Mutating a minibinder against a Streptomyces helix-turn-helix regulator

The target is a helix-turn-helix transcriptional regulator from Streptomyces, or possibly one domain of it. Its binding site spans helices and loops, with two tryptophans and a cluster of positively charged side chains.

Target sequence: MARIGLDDHEGICGVAAAISVIDGKWKTTLLWLLESGPHRPGELRRKVPRLSEKVLTQALREMEEDGIVHRETHDVVPLKTVYSLTEQGLALSRVLAPLSDWGHGHLDWLAEARRAAS

Starting binder, 83 residues: GVEVDRFGDIFIVSLFLEHPDRHVSSLTVHRIIMRIMAEIEGARAMAVPKNEPSEKAQILVKIRNEDDIPRVIEIGREGVAAQ

Structure prediction before any mutation:
């Protein structure tokens, strides 16, 4: 999956940048789950069993790269890794709420349009 | 049909039809989500992505008052029946 490089874009808008951060099948779900507080990877997988370890690890790495997730590793045996939202991740979560409201409101239109096309 | 499981602060609501050839549509799922959030104060819900189209539809739900879970179930059942 290609990620937009900001140096490669002339005049990139803030909406496009925000979309690139949440782009991916599972990132909005992970953001939503992490709103409740820190989670170990196993806790996330128990809440979403369909989410494989490989996919979870990759999504969390990308979210960490984008500055919305923080990873903390405790030097204990066995090693304990905990993920949480950064201040920027929490801010992103808050601004996504009205976008979600708009999307839900538009779903009736999409359903009607797609029923007619079929 | 509706099944509910709890994990921590999250209720996992599974939605299904009795016939093996029919599936709960994504539109039905989103309509159920909107009803949950509209009818239950403080409720938050989101759909669980599918890896395969044949997987059961699932919703993650957070509620302020667990006494509202029977209403969540009722909304789910009504939504599935209306499909």
């Amino acid at each position: 999956m290609a990620r937009i490089g900001l140096d490669d874009h002339e005049g990139i808008c803030g909406v496009a940048a925000a979309i690139s951060v949440i782009d991916g099948k599972w990132k909005t779900t992970l953001l939503w789950l992490l709103e409740s507080g820190p989670h170990r990877p196993g806790e996330l997988r128990r809440k979403v069993p369909r989410l494989s370890e490989k996919v979870l690890t990759q999504a969390l790495r990308e979210m960490e790269e984008d500055g919305i997730v923080h990873r903390e590793t405790h030097d204990v045996v066995p090693l304990k890794t905990v993920y949480s939202l950064t201040e920027q991740g929490l801010a992103l979560s808050r601004v996504l709420a009205p976008l979600s409201d708009w999307g839900h409101g538009h779903l009736d239109w999409l359903a009607e349009a797609r029923r007619a096309a079929s | 049909g509706v099944e509910v499981d709890r994990f921590g602060d999250i209720f996992i609501v599974s939605l299904f039809l009795e016939h093996p050839d029919r599936h709960v549509s994504s539109l039905t799922v989103h309509r159920i989500i909107m009803r949950i959030m509209a009818e239950i104060e403080g409720a938050r819900a989101m759909a669980v992505p599918k890896n395969e189209p044949s997987e059961k539809a699932q919703i993650l739900v957070k509620i302020r008052n667990e006494d509202d879970i029977p209403r969540v179930i009722e909304i789910g059942r009504e939504g599935v029946a209306a499909q």

All structures and binding effects described here are computed, and none has been measured. Each mutant is built from, and compared with, the best design so far, called the template. Mutations always refer to the binder.

1. What does D5E do in the binder's first strand? It is predicted to leave affinity about the same. Neither aspartate nor the longer glutamate makes a lasting contact with the target in this setting, so the extra reach apparently goes unused. The template keeps D5.

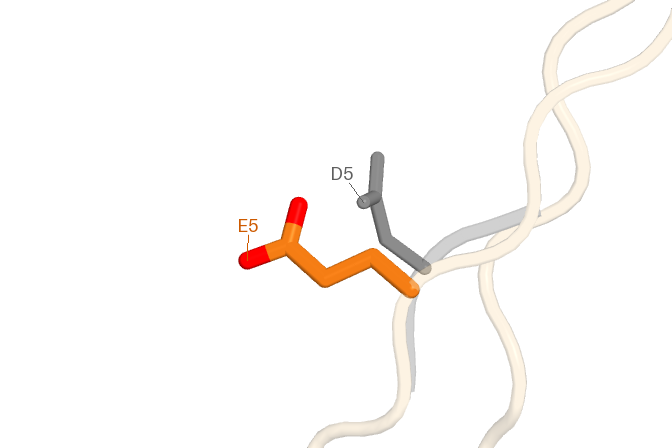
D5E, with the old side chain gray and the new one orange; target residues, blue in these close-ups, are too distant to appear here. Dashes in these pictures mark polar contacts in a single prediction; only those that persist from model to model count as bonds in the text.

2. What happens when V48A shortens a loop side chain? The mutant is predicted to bind much more weakly. V48 rests against target W26 and R50, and with alanine the binder has no reliable placement. Valine's branched carbons probably supply nonpolar packing that a lone methyl cannot, and V48 stays.

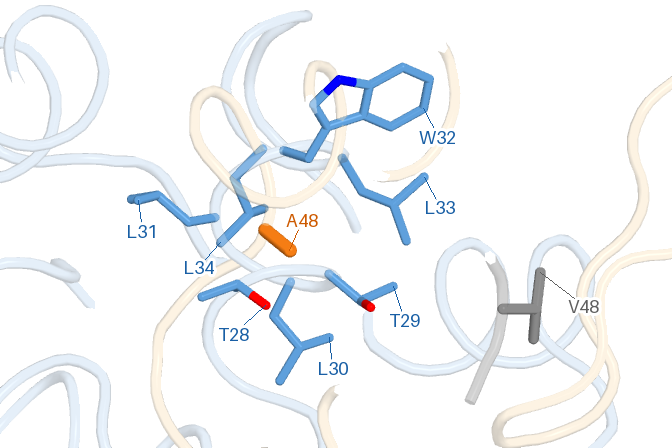
V48A laid onto the template's pose, with target residues including T29, W32 and L33.

3. How does H30T in the first helix fare? It is expected to reduce affinity sharply, so H30 is retained. The histidine lies against target L107, whereas the mutant's position on the target is uncertain. Threonine may be too short to reach that target helix, and its branching also suits a helical backbone less well.

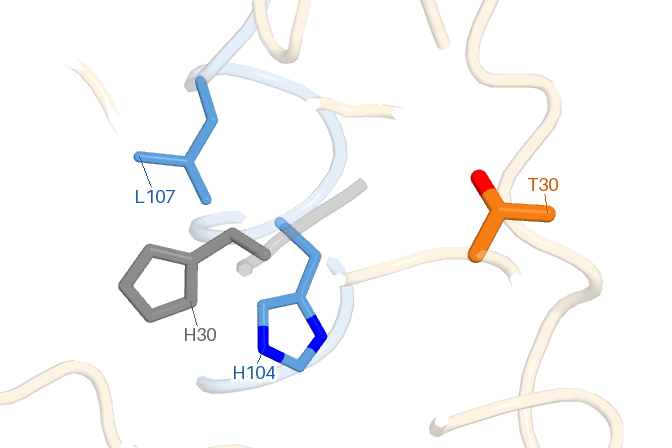
H30T laid onto the template's pose, beside target H104 and L107.

4. What follows from reversing a loop charge with R22E? Predicted affinity falls steeply, and no dependable bound arrangement emerges. R22 has no persistent partner on the target, so direct contacts do not explain the loss. The arginine remains.

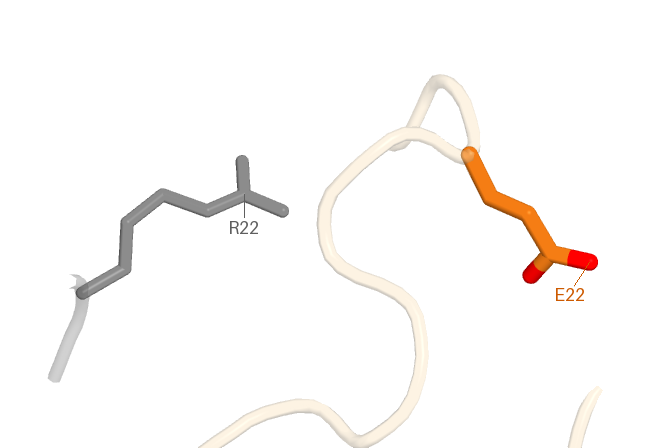
R22E laid onto the template's pose, with no target residue near enough to draw.

5. How does the loop mutation P49I affect binding? This mutant is predicted to bind far more weakly. P49 nestles against target K25 and W26 while its backbone hydrogen-bonds to target R50. With isoleucine, the complex cannot be modelled with confidence. Both residues are nonpolar, which suggests that the proline ring's shape or its restraint on the loop matters. P49 is kept.

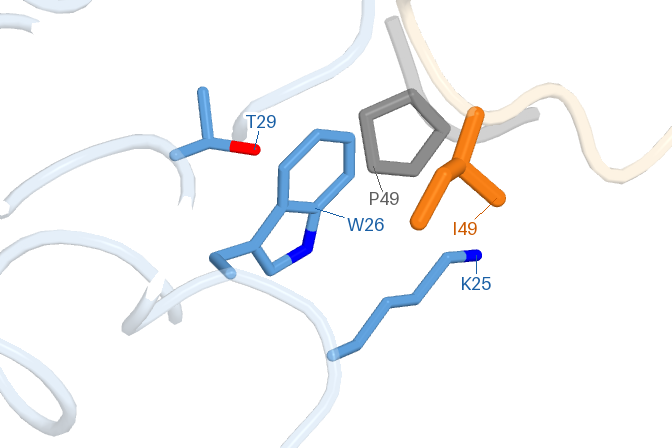
P49I with target K25, W26 and T29.

6. What comes of enlarging a third-strand residue with A45M? A large drop in affinity is expected. A45 only grazes target W32, and the methionine version finds no convincing fit. The longer chain may crowd the neighbouring binder residues R44 and M46, which already lie against that tryptophan. Alanine stays.

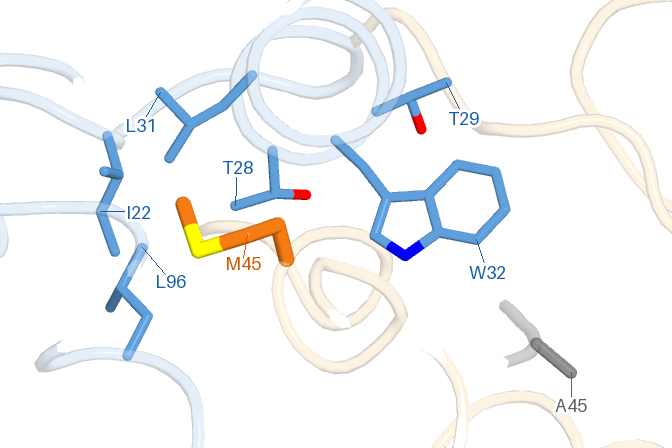
A45M laid onto the template's pose, with target residues including T28, T29 and W32.

7. What is the effect of R31K in the first helix? Predicted affinity is essentially unchanged. R31 forms a salt bridge with target D108, while lysine keeps the charge but has no stable target contact. The bridge seems to contribute little, as is common for ion pairs exposed to water. The template retains R31.

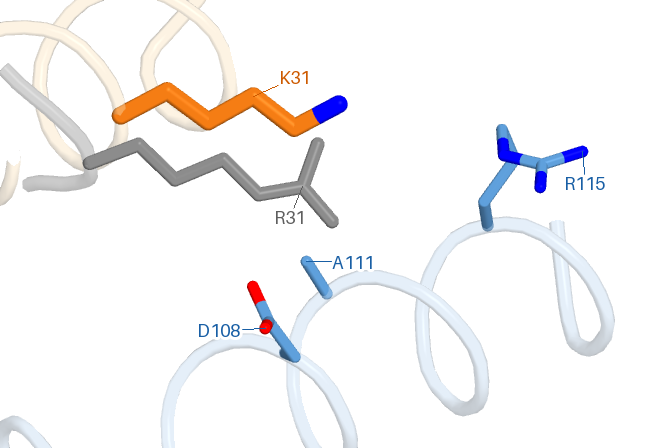
R31K with target D108, A111 and R115.

8. What does trimming the third strand's methionine with M46A do? It is expected to reduce affinity greatly. M46 lies across target T29 and W32, and the alanine mutant has no well-defined binding position. A long, flexible nonpolar chain can mould itself to a tryptophan ring, and alanine probably leaves that surface uncovered. M46 is preserved.

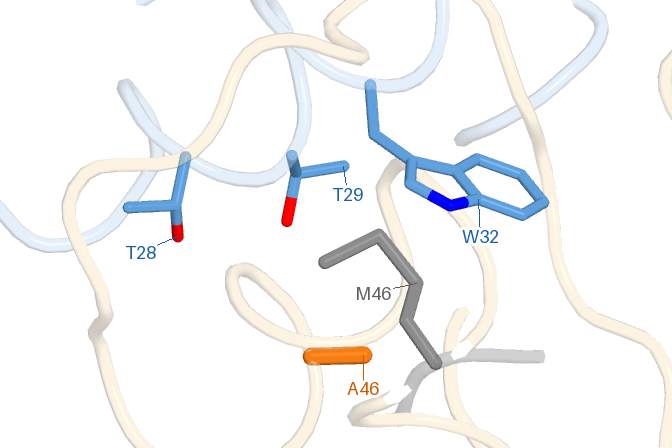
M46A laid onto the template's pose, near target T28, T29 and W32.

9. How does the same strand respond to A47E? The mutant is predicted to bind much more weakly, and its placement is unreliable. A47 makes no sustained target contact, so the contacts offer no explanation. A larger, charged residue between binder M46 and V48 might disturb how they are presented. The mutation is dropped.

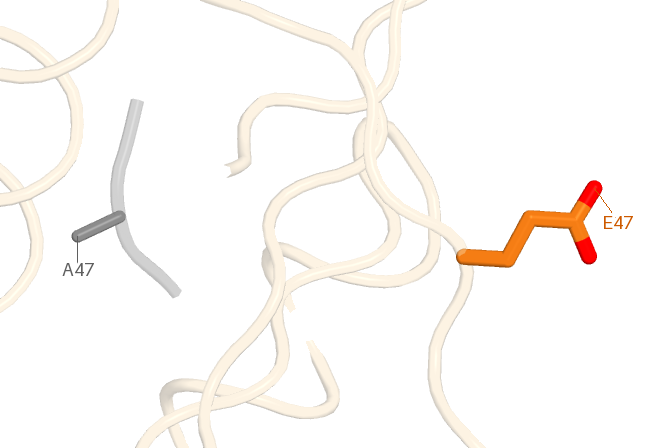
A47E laid onto the template's pose, with no target residue within drawing range.

10. What does Q58E change in the fourth strand? It is expected to reduce affinity. Q58 leans against target R50, and glutamate turns that contact into a salt bridge. Binder E55 already pairs with that arginine, so a second acid may gain too little to repay the cost of shedding water. Q58 stays.

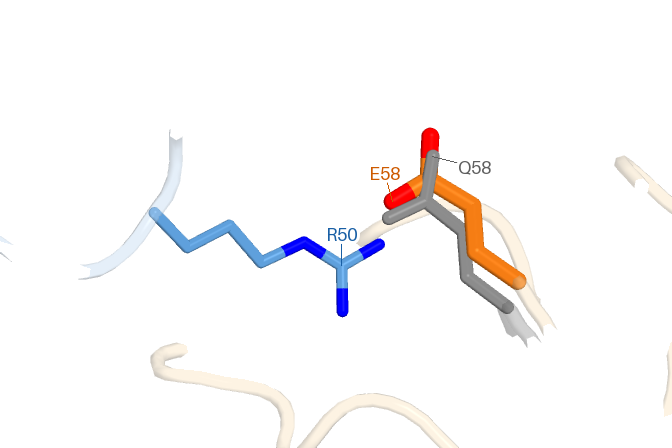
Q58E beside target R50.

11. What happens when K56I makes a loop residue nonpolar? The mutant is predicted to bind more tightly and becomes the template. Position 56 keeps its backbone hydrogen bond to target R50, and the contact changes occur elsewhere. Binder D5 gains packing and a salt bridge with target K47, and binder F7 now meets target S36. Meanwhile, binder D9 loses its bonds to target S36 and K47, and binder I10 leaves that lysine. Isoleucine may stiffen the loop or ease repulsion from this positive patch, though the contacts do not settle the cause.

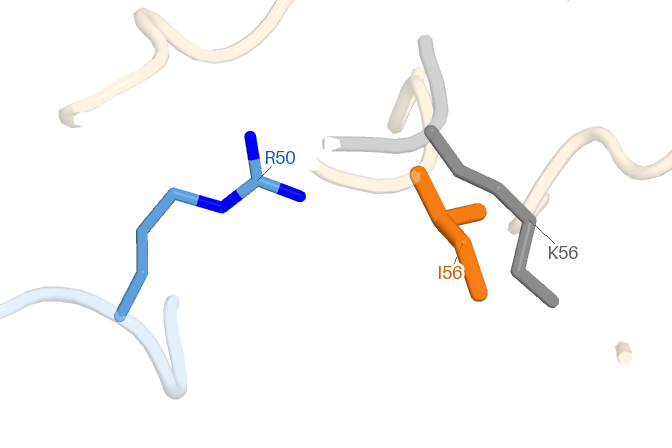
K56I beside target R50.

12. How does S14K in the second strand perform? It is expected to reduce affinity substantially. S14 just brushes target K47, whereas lysine lies against it and hydrogen-bonds to the backbone of target R46. However, binder F16 loses contact with target P49, and binder L60 with target L33. The lost nonpolar packing and the added positive charge beside basic residues probably outweigh the new bond. S14 remains.

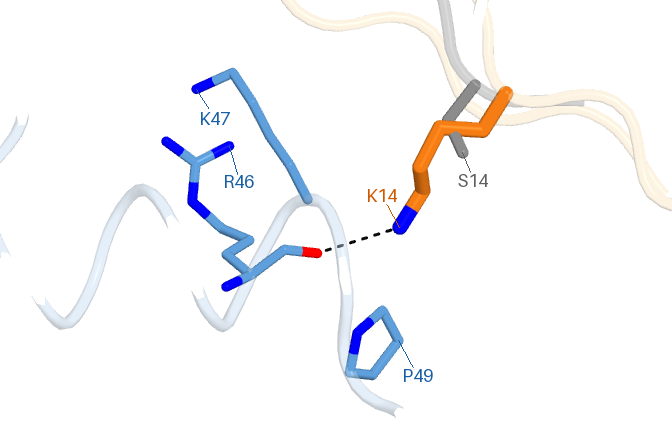
S14K with target R46, K47 and P49.

13. What does adding a hydroxyl through F7Y do to the first strand? The mutant is predicted to bind more weakly. F7 sits against target S36, G37 and H39, while tyrosine meets target R46 instead. The earlier contacts of binder D9 and I10 return, but binder D5 parts from target K47 and binder F16 from target P49. The hydroxyl may fit poorly where the plain ring sits, shifting the strands. F7 is kept.

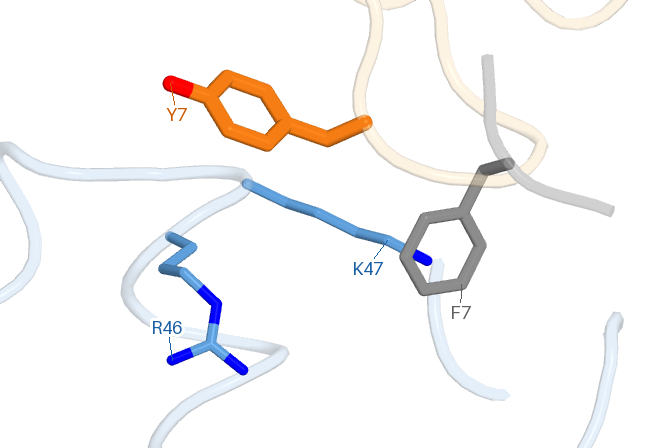
F7Y with target R46 and K47, the template laid onto the mutant's pose.

14. What does D5E do in the template carrying K56I? Here it is expected to enhance affinity, and D5E/K56I becomes the template. Before the mutation, D5 forms salt bridges with target R46 and K47 and also presses against the lysine. E5 keeps both bridges without that packing, so its extra length may allow a more relaxed pairing. This would fit the unchanged prediction for mutant 1, where position 5 has no steady partner.

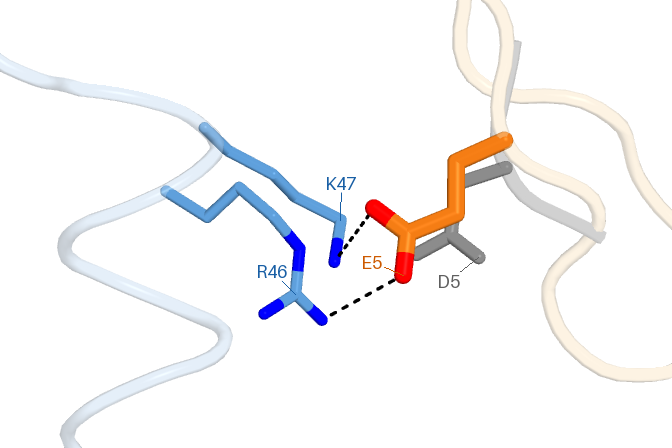
D5E with target R46 and K47.

15. How does replacing a loop lysine through K50L turn out? The mutant is predicted to bind about as tightly as the template, which keeps K50. Either residue hydrogen-bonds to target K25 through its own backbone, which probably explains the tolerance. Binder E55 loses its packing against target R50, at no evident net cost.

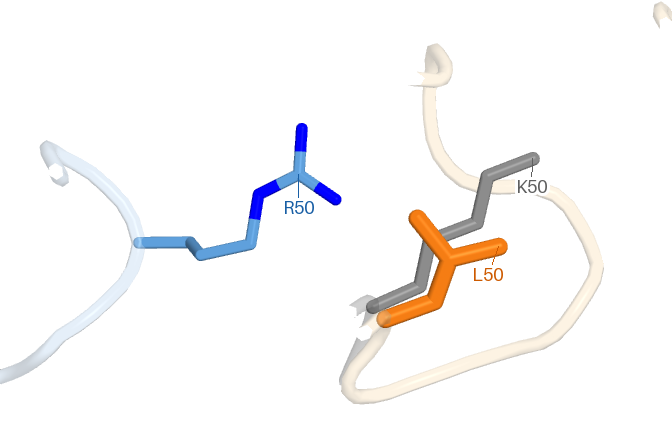
K50L near target R50.

16. What results from moving a side-chain branch with I12L in the second strand? It is expected to reduce affinity. I12 lies against target K47. Leucine keeps that contact and also reaches target W32, while binder N51 gains a hydrogen bond to target K25. These added contacts do not explain the decline, though isoleucine's greater preference for strands may play a part. I12 stays.

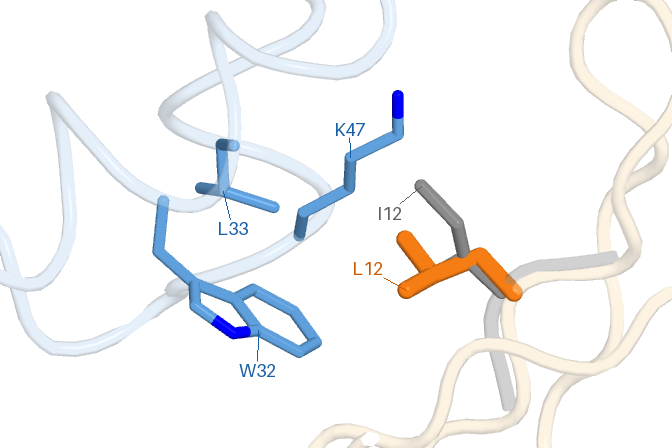
I12L with target W32, L33 and K47.

The best design overall is D5E/K56I. It is predicted to bind far more tightly than the starting binder, and its interface is modelled with confidence.

Final sequence: GVEVERFGDIFIVSLFLEHPDRHVSSLTVHRIIMRIMAEIEGARAMAVPKNEPSEIAQILVKIRNEDDIPRVIEIGREGVAAQ

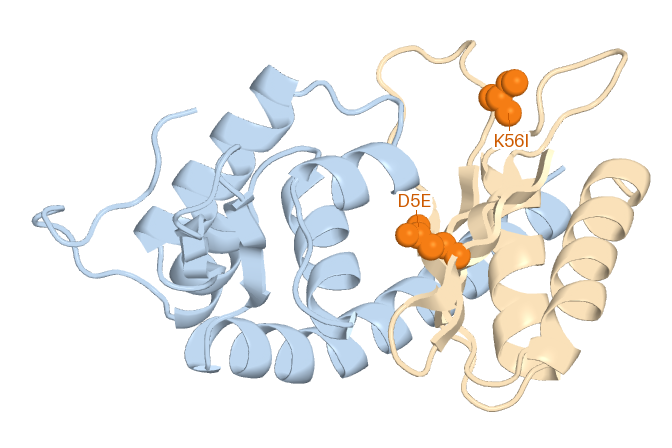
The whole final complex, with the target pale blue, the binder pale orange and the D5E/K56I side chains as orange spheres.

The predictions favor closely fitted packing around the target's tryptophans. Binder M46 covers target T29 and W32, with binder R44, L60 and K62 also surrounding that ring, and binder P49 meets target K25 and W26. Valine is preferred to alanine at binder position 48, although it is not among the final design's steady contacts. On the helical side, binder H30 engages target H104, L107 and D108.

Along the target's loops, the predictions favor a binder with phenylalanine at 7, isoleucine at 12 and neutral glutamine at 58, while binder E55 pairs with target R50. They also favor isoleucine at 56 and, once that is present, glutamate at 5 to bridge target R46 and K47.

They disfavor shrinking binder H30, M46 or V48, swapping binder P49 for isoleucine, and placing methionine at 45, lysine at 14 or glutamate at 22, 47 or 58. An extra salt bridge or hydrogen bond does not by itself ensure higher predicted affinity, so each mutation is best judged across the whole interface.